# Substitutions in a minibinder against the copper chaperone PCu(A)C

The target is the copper chaperone PCu(A)C from Shewanella.

Target sequence: MKGRFCLFVLLCSWFAVAQASELMVHDAWIRGMPPTSRVVPVYLSLHNPSDKPLVLKAITSPRGVVELHQTLMENEVMRMQGVEAIQIPPHGMVKLAPGGYHGMMSDFKTGVPALGEEVALTLTLADGETLSVMAKVTAQGEAHDHSMHH

Starting binder sequence: MKEEELKKDLEKIEYLVKNKDGGFKELSKLALRLVKEYPNVSPEQVEKLIEIIKNRAVKTKDEELFKNYMANINALFKKLYKLIEEKRKKQ

The two are predicted to dock like this:
């Protein structure tokens, strides 16, 4: 009997708390595209409130395959280049927005995401931590950019 | 004047549609000019260039070229949305 109590206390002492990711995600949205589109752009804002650099390695979704890209402006033209990761400096913010970094979703499950749909996204950091967010499919610029009163 | 330059760029767009001429570089230069140089371009004119670039994008099997076309389509959609929103606020 006494040995069982000591073992139970030791197991409780080793209860590791899995910390939620320190990376904060704001304003996740997907630009609505016609039903014949092969891709849709994925946007969000990343905020690292911590003292260490964070690295976004992947965005995944049950709705399709997401690749990370950036827009390059060279010789008066706009090109898209794939990236393997996005660094978010300590206390920094990185926007995935038109004309910058962004996600590109393709190979849709159940067709092109429709206007008004909520799409689940999972962000995976280089350290293996994950975040889940919902992105709204909208025709407007940003999901929170409704400054108009109705 | 900027209005005359815009008129020439729009005429070039119509020419490119009709003659199926112009590749990525010419279309991307037009897109960048519409985005950066012409604050008063109409939404319809932006939509026209979007459709031209979309039609080019669906015809290519070059995945990198397709993605480059999409970069320009995305920038033009951002411009289009801003123009529509600005008109709503000024009515």
């Amino acid at each position: 009997m006494k040995g069982r109590f000591c073992l139970f206390v030791l197991l409780c002492s080793w209860f590791a708390v899995a910390q939620a990711s320190e990376l904060m995600v704001h304003d996740a949205w997907i630009r609505g595209m016609p039903p014949t589109s092969r891709v849709v752009p994925v946007y969000l804002s990343l905020h690292n409130p911590s003292d260490k650099p964070l690295v976004l390695k992947a965005i995944t979704s049950p709705r399709g395959v997401v690749e990370l890209h950036q827009t390059l402006m060279e010789n008066e033209v706009m090109r898209m280049q794939g990236v393997e990761a996005i660094q978010i400096p300590p206390h920094g913010m990185v926007k995935l927005a038109p004309g910058g970094y962004h996600g590109m979703m393709s190979d849709f499950k159940t067709g092109v995401p429709a206007l008004g749909e909520e799409v689940a996204l999972t962000l995976t950091l280089a350290d293996g931590e994950t975040l889940s967010v919902m992105a709204k499919v909208t025709a407007q610029g940003e999901a929170h950019d409704h400054s108009m009163h109705h | 004047m900027k209005e005359e330059e815009l008129k020439k760029d729009l005429e070039k767009i119509e020419y490119l549609v009709k003659n199926k001429d112009g590749g990525f570089k010419e279309l991307s230069k037009l897109a960048l000019r519409l985005v950066k140089e012409y604050p008063n371009v109409s939404p319809e004119q932006v939509e026209k260039l979007i459709e031209i670039i979309k039609n080019r994008a669906v015809k290519t099997k070059d995945e990198e070229l397709f993605k480059n076309y999409m970069a320009n389509i995305n920038a033009l959609f951002k411009k289009l949305y801003k123009l529509i929103e600005e008109k709503r606020k000024k009515q």

All structures are predicted, and every binding outcome is computed from their interfaces rather than measured.

## Binder helices 2, 3 and 4

Mutant F24→Y, in helix 2, is predicted to bind more loosely than its parent, the starting design. The substitution adds a hydroxyl to the aromatic ring, but neither design is placed reliably on the target, so contacts cannot explain the difference. F24 is retained.

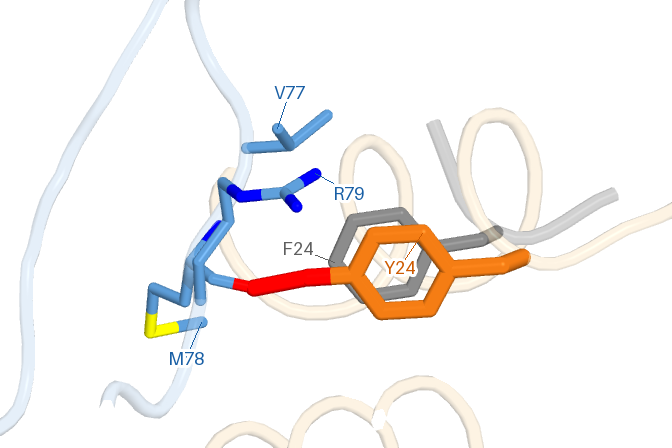
F24→Y near target V77, M78 and R79, with the old side chain in gray, the new one in orange and target residues in blue. The close-ups each come from a single predicted structure, whose polar contacts are dashed; the text follows the consensus of the predictions, so the two can differ.

Engineered into the parent, Y81→D in helix 4 is predicted to tighten binding. Whereas the parent has no dependable binding orientation, the mutant docks with D81 in a salt bridge to R31, on a target strand. Pairing a carboxylate with this arginine plausibly helps to position the helix. This mutant becomes the parent.

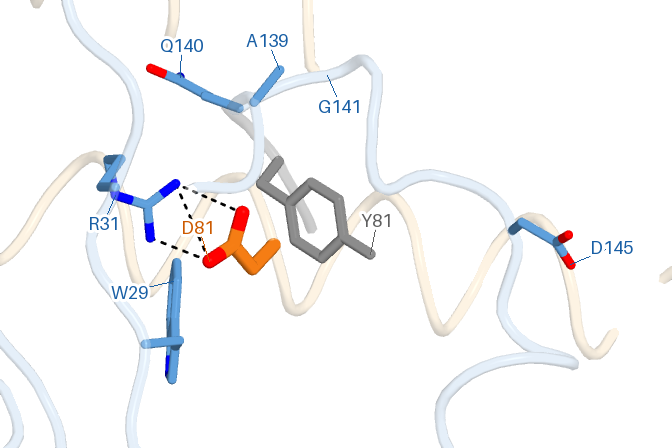
Y81→D with target W29, R31, Q140 and G141.

In the K54→H mutant, the modelled interaction with the target is greatly strengthened. K54, in helix 3, only grazes target loop residues M33 and P34, while H54 rests against target P34 and S37 and forms a hydrogen bond to S37. A compact polar ring may suit this loop better than a flexible lysine does.

Contacts also shift elsewhere. Binder A71 gains packing with target M78, and binder F77 with target P98, while binder F24, S28 and K29 lose their respective contacts with target R79, V77 and E76. H54 is carried forward with D81.

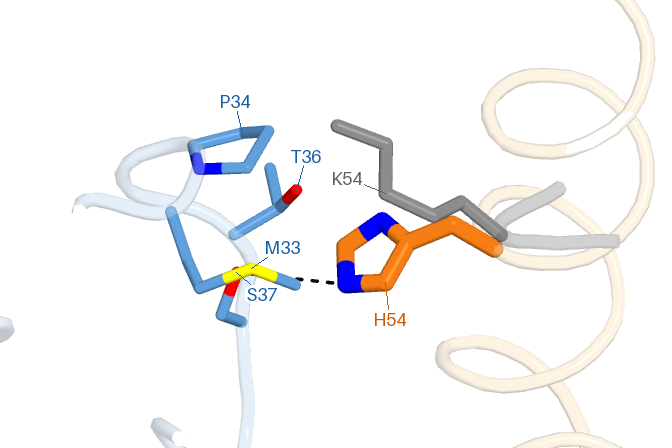
K54→H beside target M33, P34, T36 and S37.

For K36→R, in helix 2, predicted binding is on par with the parent. Both side chains are long and positively charged, and both make only marginal contact with target M73, so the interface changes little. The parent keeps K36.

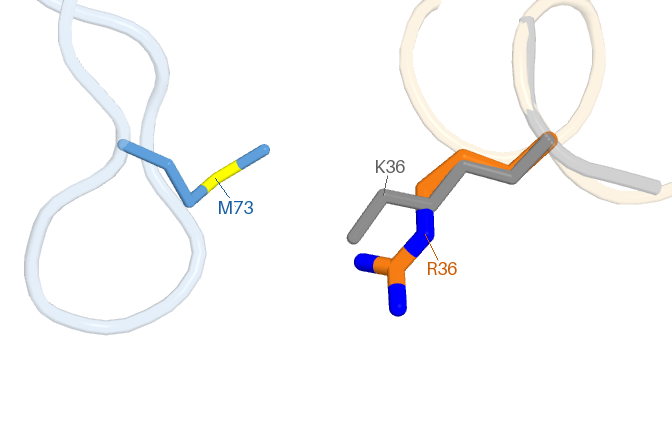
K36→R with target M73.

## The target's R38 loop and the strands around M80

Introduced into helix 4 of the parent, F66→D is expected to loosen binding severely. F66 lies against target loop residues R38 and V39, but with aspartate the binder can no longer be placed with confidence. Although an acid might seem a good partner for target R38, the result suggests that this site depends on the broad packing surface of a ring. F66 stays.

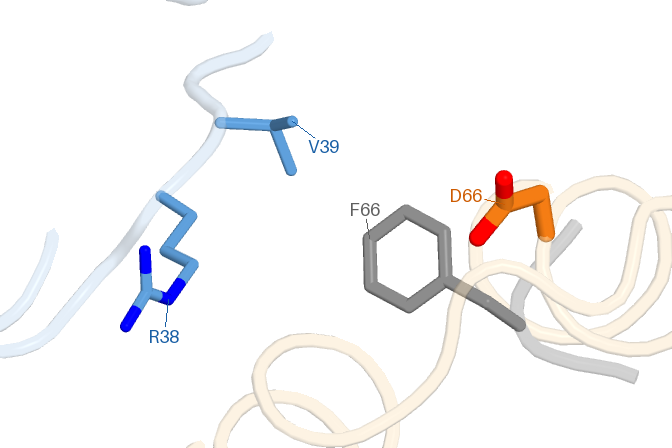
F66→D with target R38 and V39.

In the V58→Y mutant, the computed interaction is much weaker. V58, in helix 3, skims target T36, S37 and R38, whereas tyrosine packs against the latter two and hydrogen bonds to the R38 backbone. Other contacts appear too, including a salt bridge from binder K67 to target E67.

However, binder H54 loses its hydrogen bond and packing with target S37, and binder A71 loses target M78. The larger ring may displace the binder from more valuable contacts, and it is not adopted.

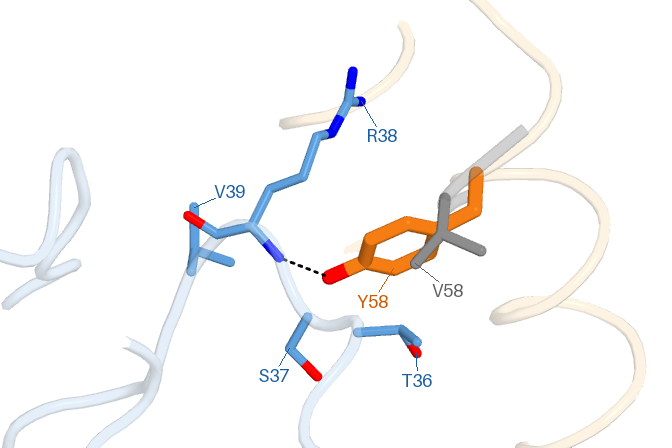
V58→Y alongside target T36, S37, R38 and V39.

Mutant A71→L is predicted to bind far more loosely than the parent. A71, in helix 4, sits against target strand residues M78, R79 and M80, and the leucine mutant has no reliable docked arrangement. The helix probably approaches this strand too closely to accommodate a larger side chain, even a hydrophobic one. Alanine is retained.

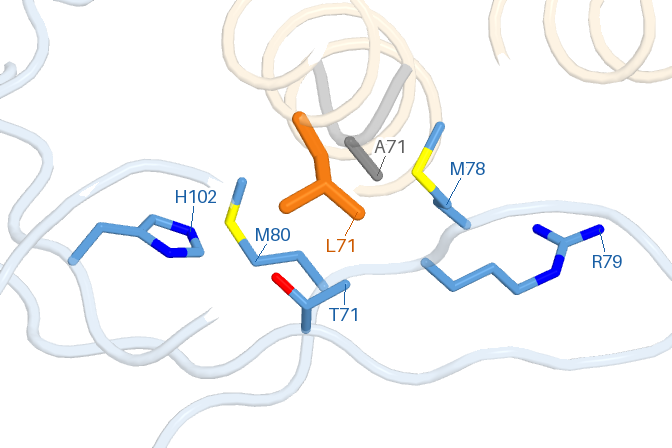
A71→L with target T71, M78, R79, M80 and H102.

Placed in the parent, F66→Y preserves predicted binding. Tyrosine keeps the packing against target R38 and V39 and adds a hydrogen bond to the R38 backbone. Binder K25 and S28 also gain contact with target V77, and binder V58 with target T36, without a net benefit. Taken with the aspartate mutant, this suggests that the ring matters more than the hydroxyl. The parent is unchanged.

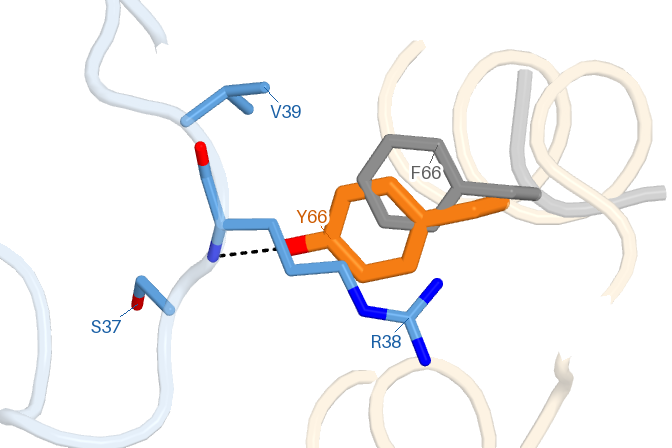
F66→Y beside target S37, R38 and V39.

With K67→I in helix 4, the modelled interaction is sharply weakened. Isoleucine packs against target M80, which lysine only brushes. Binder S28 gains contact with target V77, and binder N72 a hydrogen bond to the backbone of target M78, but binder F77 loses target P98. That loss may reflect an unfavorable shift of the helix, although the contacts do not clearly account for so large an effect. K67 stays.

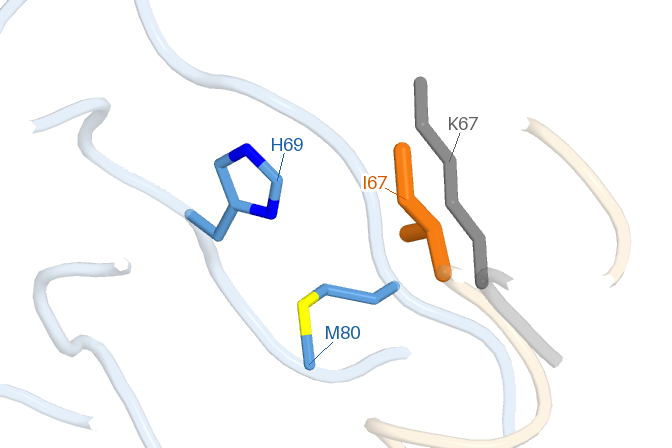
K67→I with target H69 and M80.

For N74→L, also in helix 4, the prediction is looser binding than the parent. N74 forms hydrogen bonds to target T71 and H102 and lies against target P98. Leucine instead packs against target P41 and H102, while binder H54 loses its contacts with target P34 and S37. Leucine is close to asparagine in size, but its nonpolar contacts apparently cannot replace the amide's hydrogen bonds. N74 is kept.

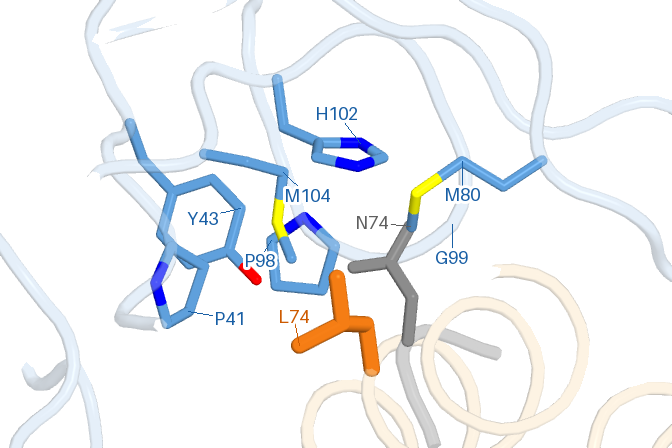
N74→L among target P41, Y43, P98, G99 and H102.

## The target surface from M73 to M80

Built into helix 2 of the parent, L32→Y is expected to leave binding about the same. Leucine contacts target M73 and M78, whereas tyrosine contacts target M73 and E76. Exchanging one neighbor for another appears to be an even trade, and L32 remains.

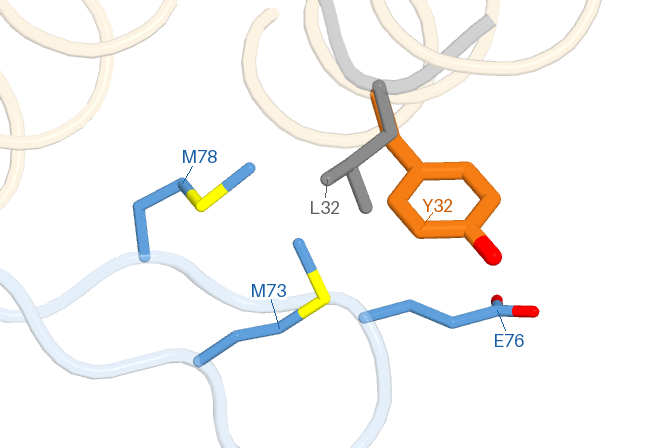
L32→Y with target M73, E76 and M78.

In the F24→M mutant, the predicted interaction is strengthened. Both side chains rest on target V77, and the new contacts arise further along helix 2: binder K25 meets target E76, and binder S28 meets target M73 and V77.

Flexible methionine may let the helix settle closer than an aromatic ring allows. This would also fit the poorer result with tyrosine, though that comes from a different parent. M24 joins H54 and D81 in the new parent.

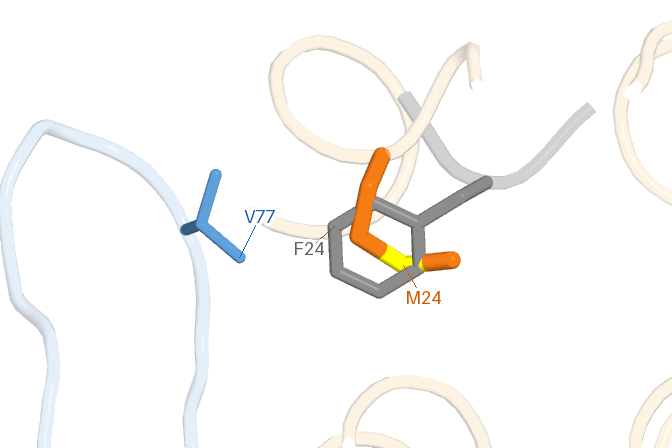
F24→M beside target V77, with the old binder superimposed on the new pose.

Mutant A71→I is computed to bind much more loosely than this parent. Isoleucine still contacts target M78, R79 and M80, as alanine does. However, binder M24 loses target V77, and binder S28 loses target M73 and V77. The extra bulk probably props the binder away from the strand at the expense of helix 2, and the substitution is not kept.

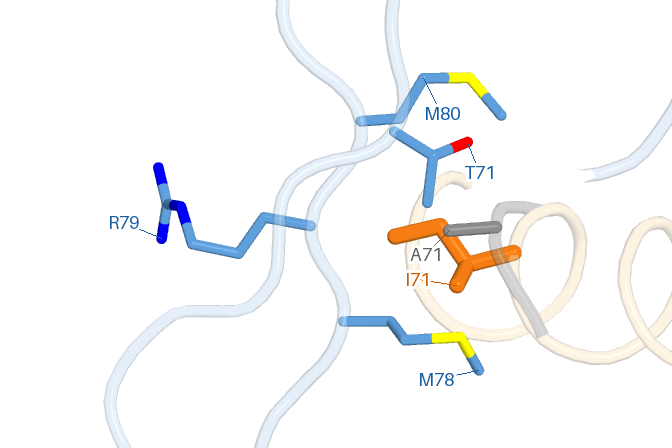
A71→I with target T71, M78, R79 and M80.

Engineered into helix 4 of the parent, N72→I maintains modelled binding. Isoleucine packs against target M78, which asparagine scarcely reaches, but the added contact brings no evident advantage. The parent retains N72.

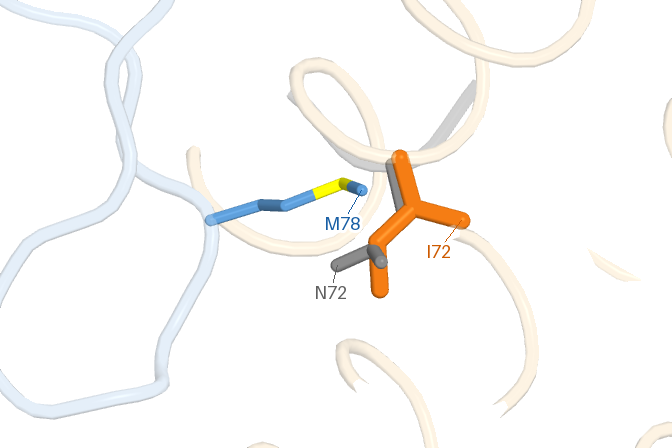
N72→I beside target M78.

In the A71→W mutant, the interaction is predicted to be greatly weakened. The close fit of alanine against target M78, R79 and M80 gives way to a complex that cannot be modelled with confidence. As with leucine and isoleucine, lack of room is the likely cause, and A71 stays.

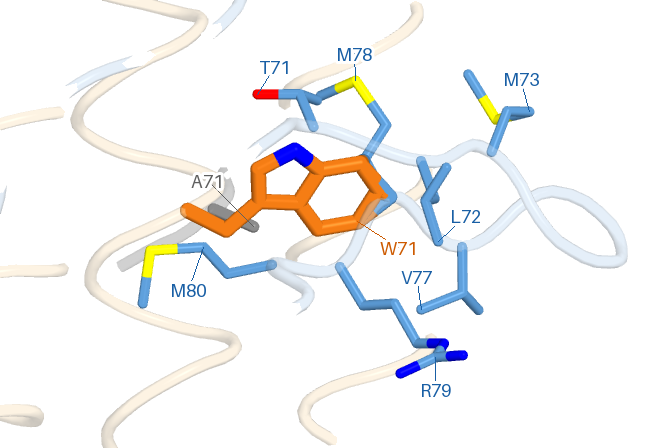
A71→W with target M73, V77, M78, R79 and M80.

## The complete interface

The best design overall is F24→M/K54→H/Y81→D. It has a confidently modelled interface and is predicted to bind far better than the starting design.

Final binder sequence: MKEEELKKDLEKIEYLVKNKDGGMKELSKLALRLVKEYPNVSPEQVEKLIEIIHNRAVKTKDEELFKNYMANINALFKKLDKLIEEKRKKQ

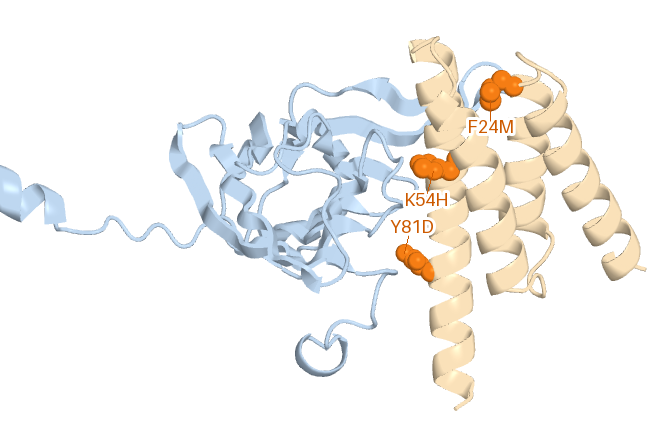
The final complex, with the target in pale blue, the binder in pale orange and the side chains of F24→M/K54→H/Y81→D as orange spheres.

The predictions favor a binder whose helix 4 carries much of the interface, with distinct chemistry at each site. Position 66 suits an aromatic ring, phenylalanine or tyrosine, against target R38 and V39. Position 71 suits a small alanine against target M78 to M80. Position 74 suits asparagine, which in the final model hydrogen bonds to target Y43, T71, H102 and the G99 backbone. Aspartate at 81 pairs with target R31, beside binder F77, which lies on target R31, M33 and P98.

On the other helices, the predictions favor histidine at binder position 54, for packing and hydrogen bonding at the target's P34 to S37 loop, and methionine over phenylalanine at position 24, next to target V77. The substitutions tried at binder positions 32, 36 and 72 are tolerated without gain.

The models disfavor bulk at binder position 71, tyrosine at 24 or 58, aspartate at 66, isoleucine at 67 and leucine at 74. Several of these make new local contacts while established ones disappear elsewhere, so added packing is best judged by whether the rest of the binder stays seated on the target.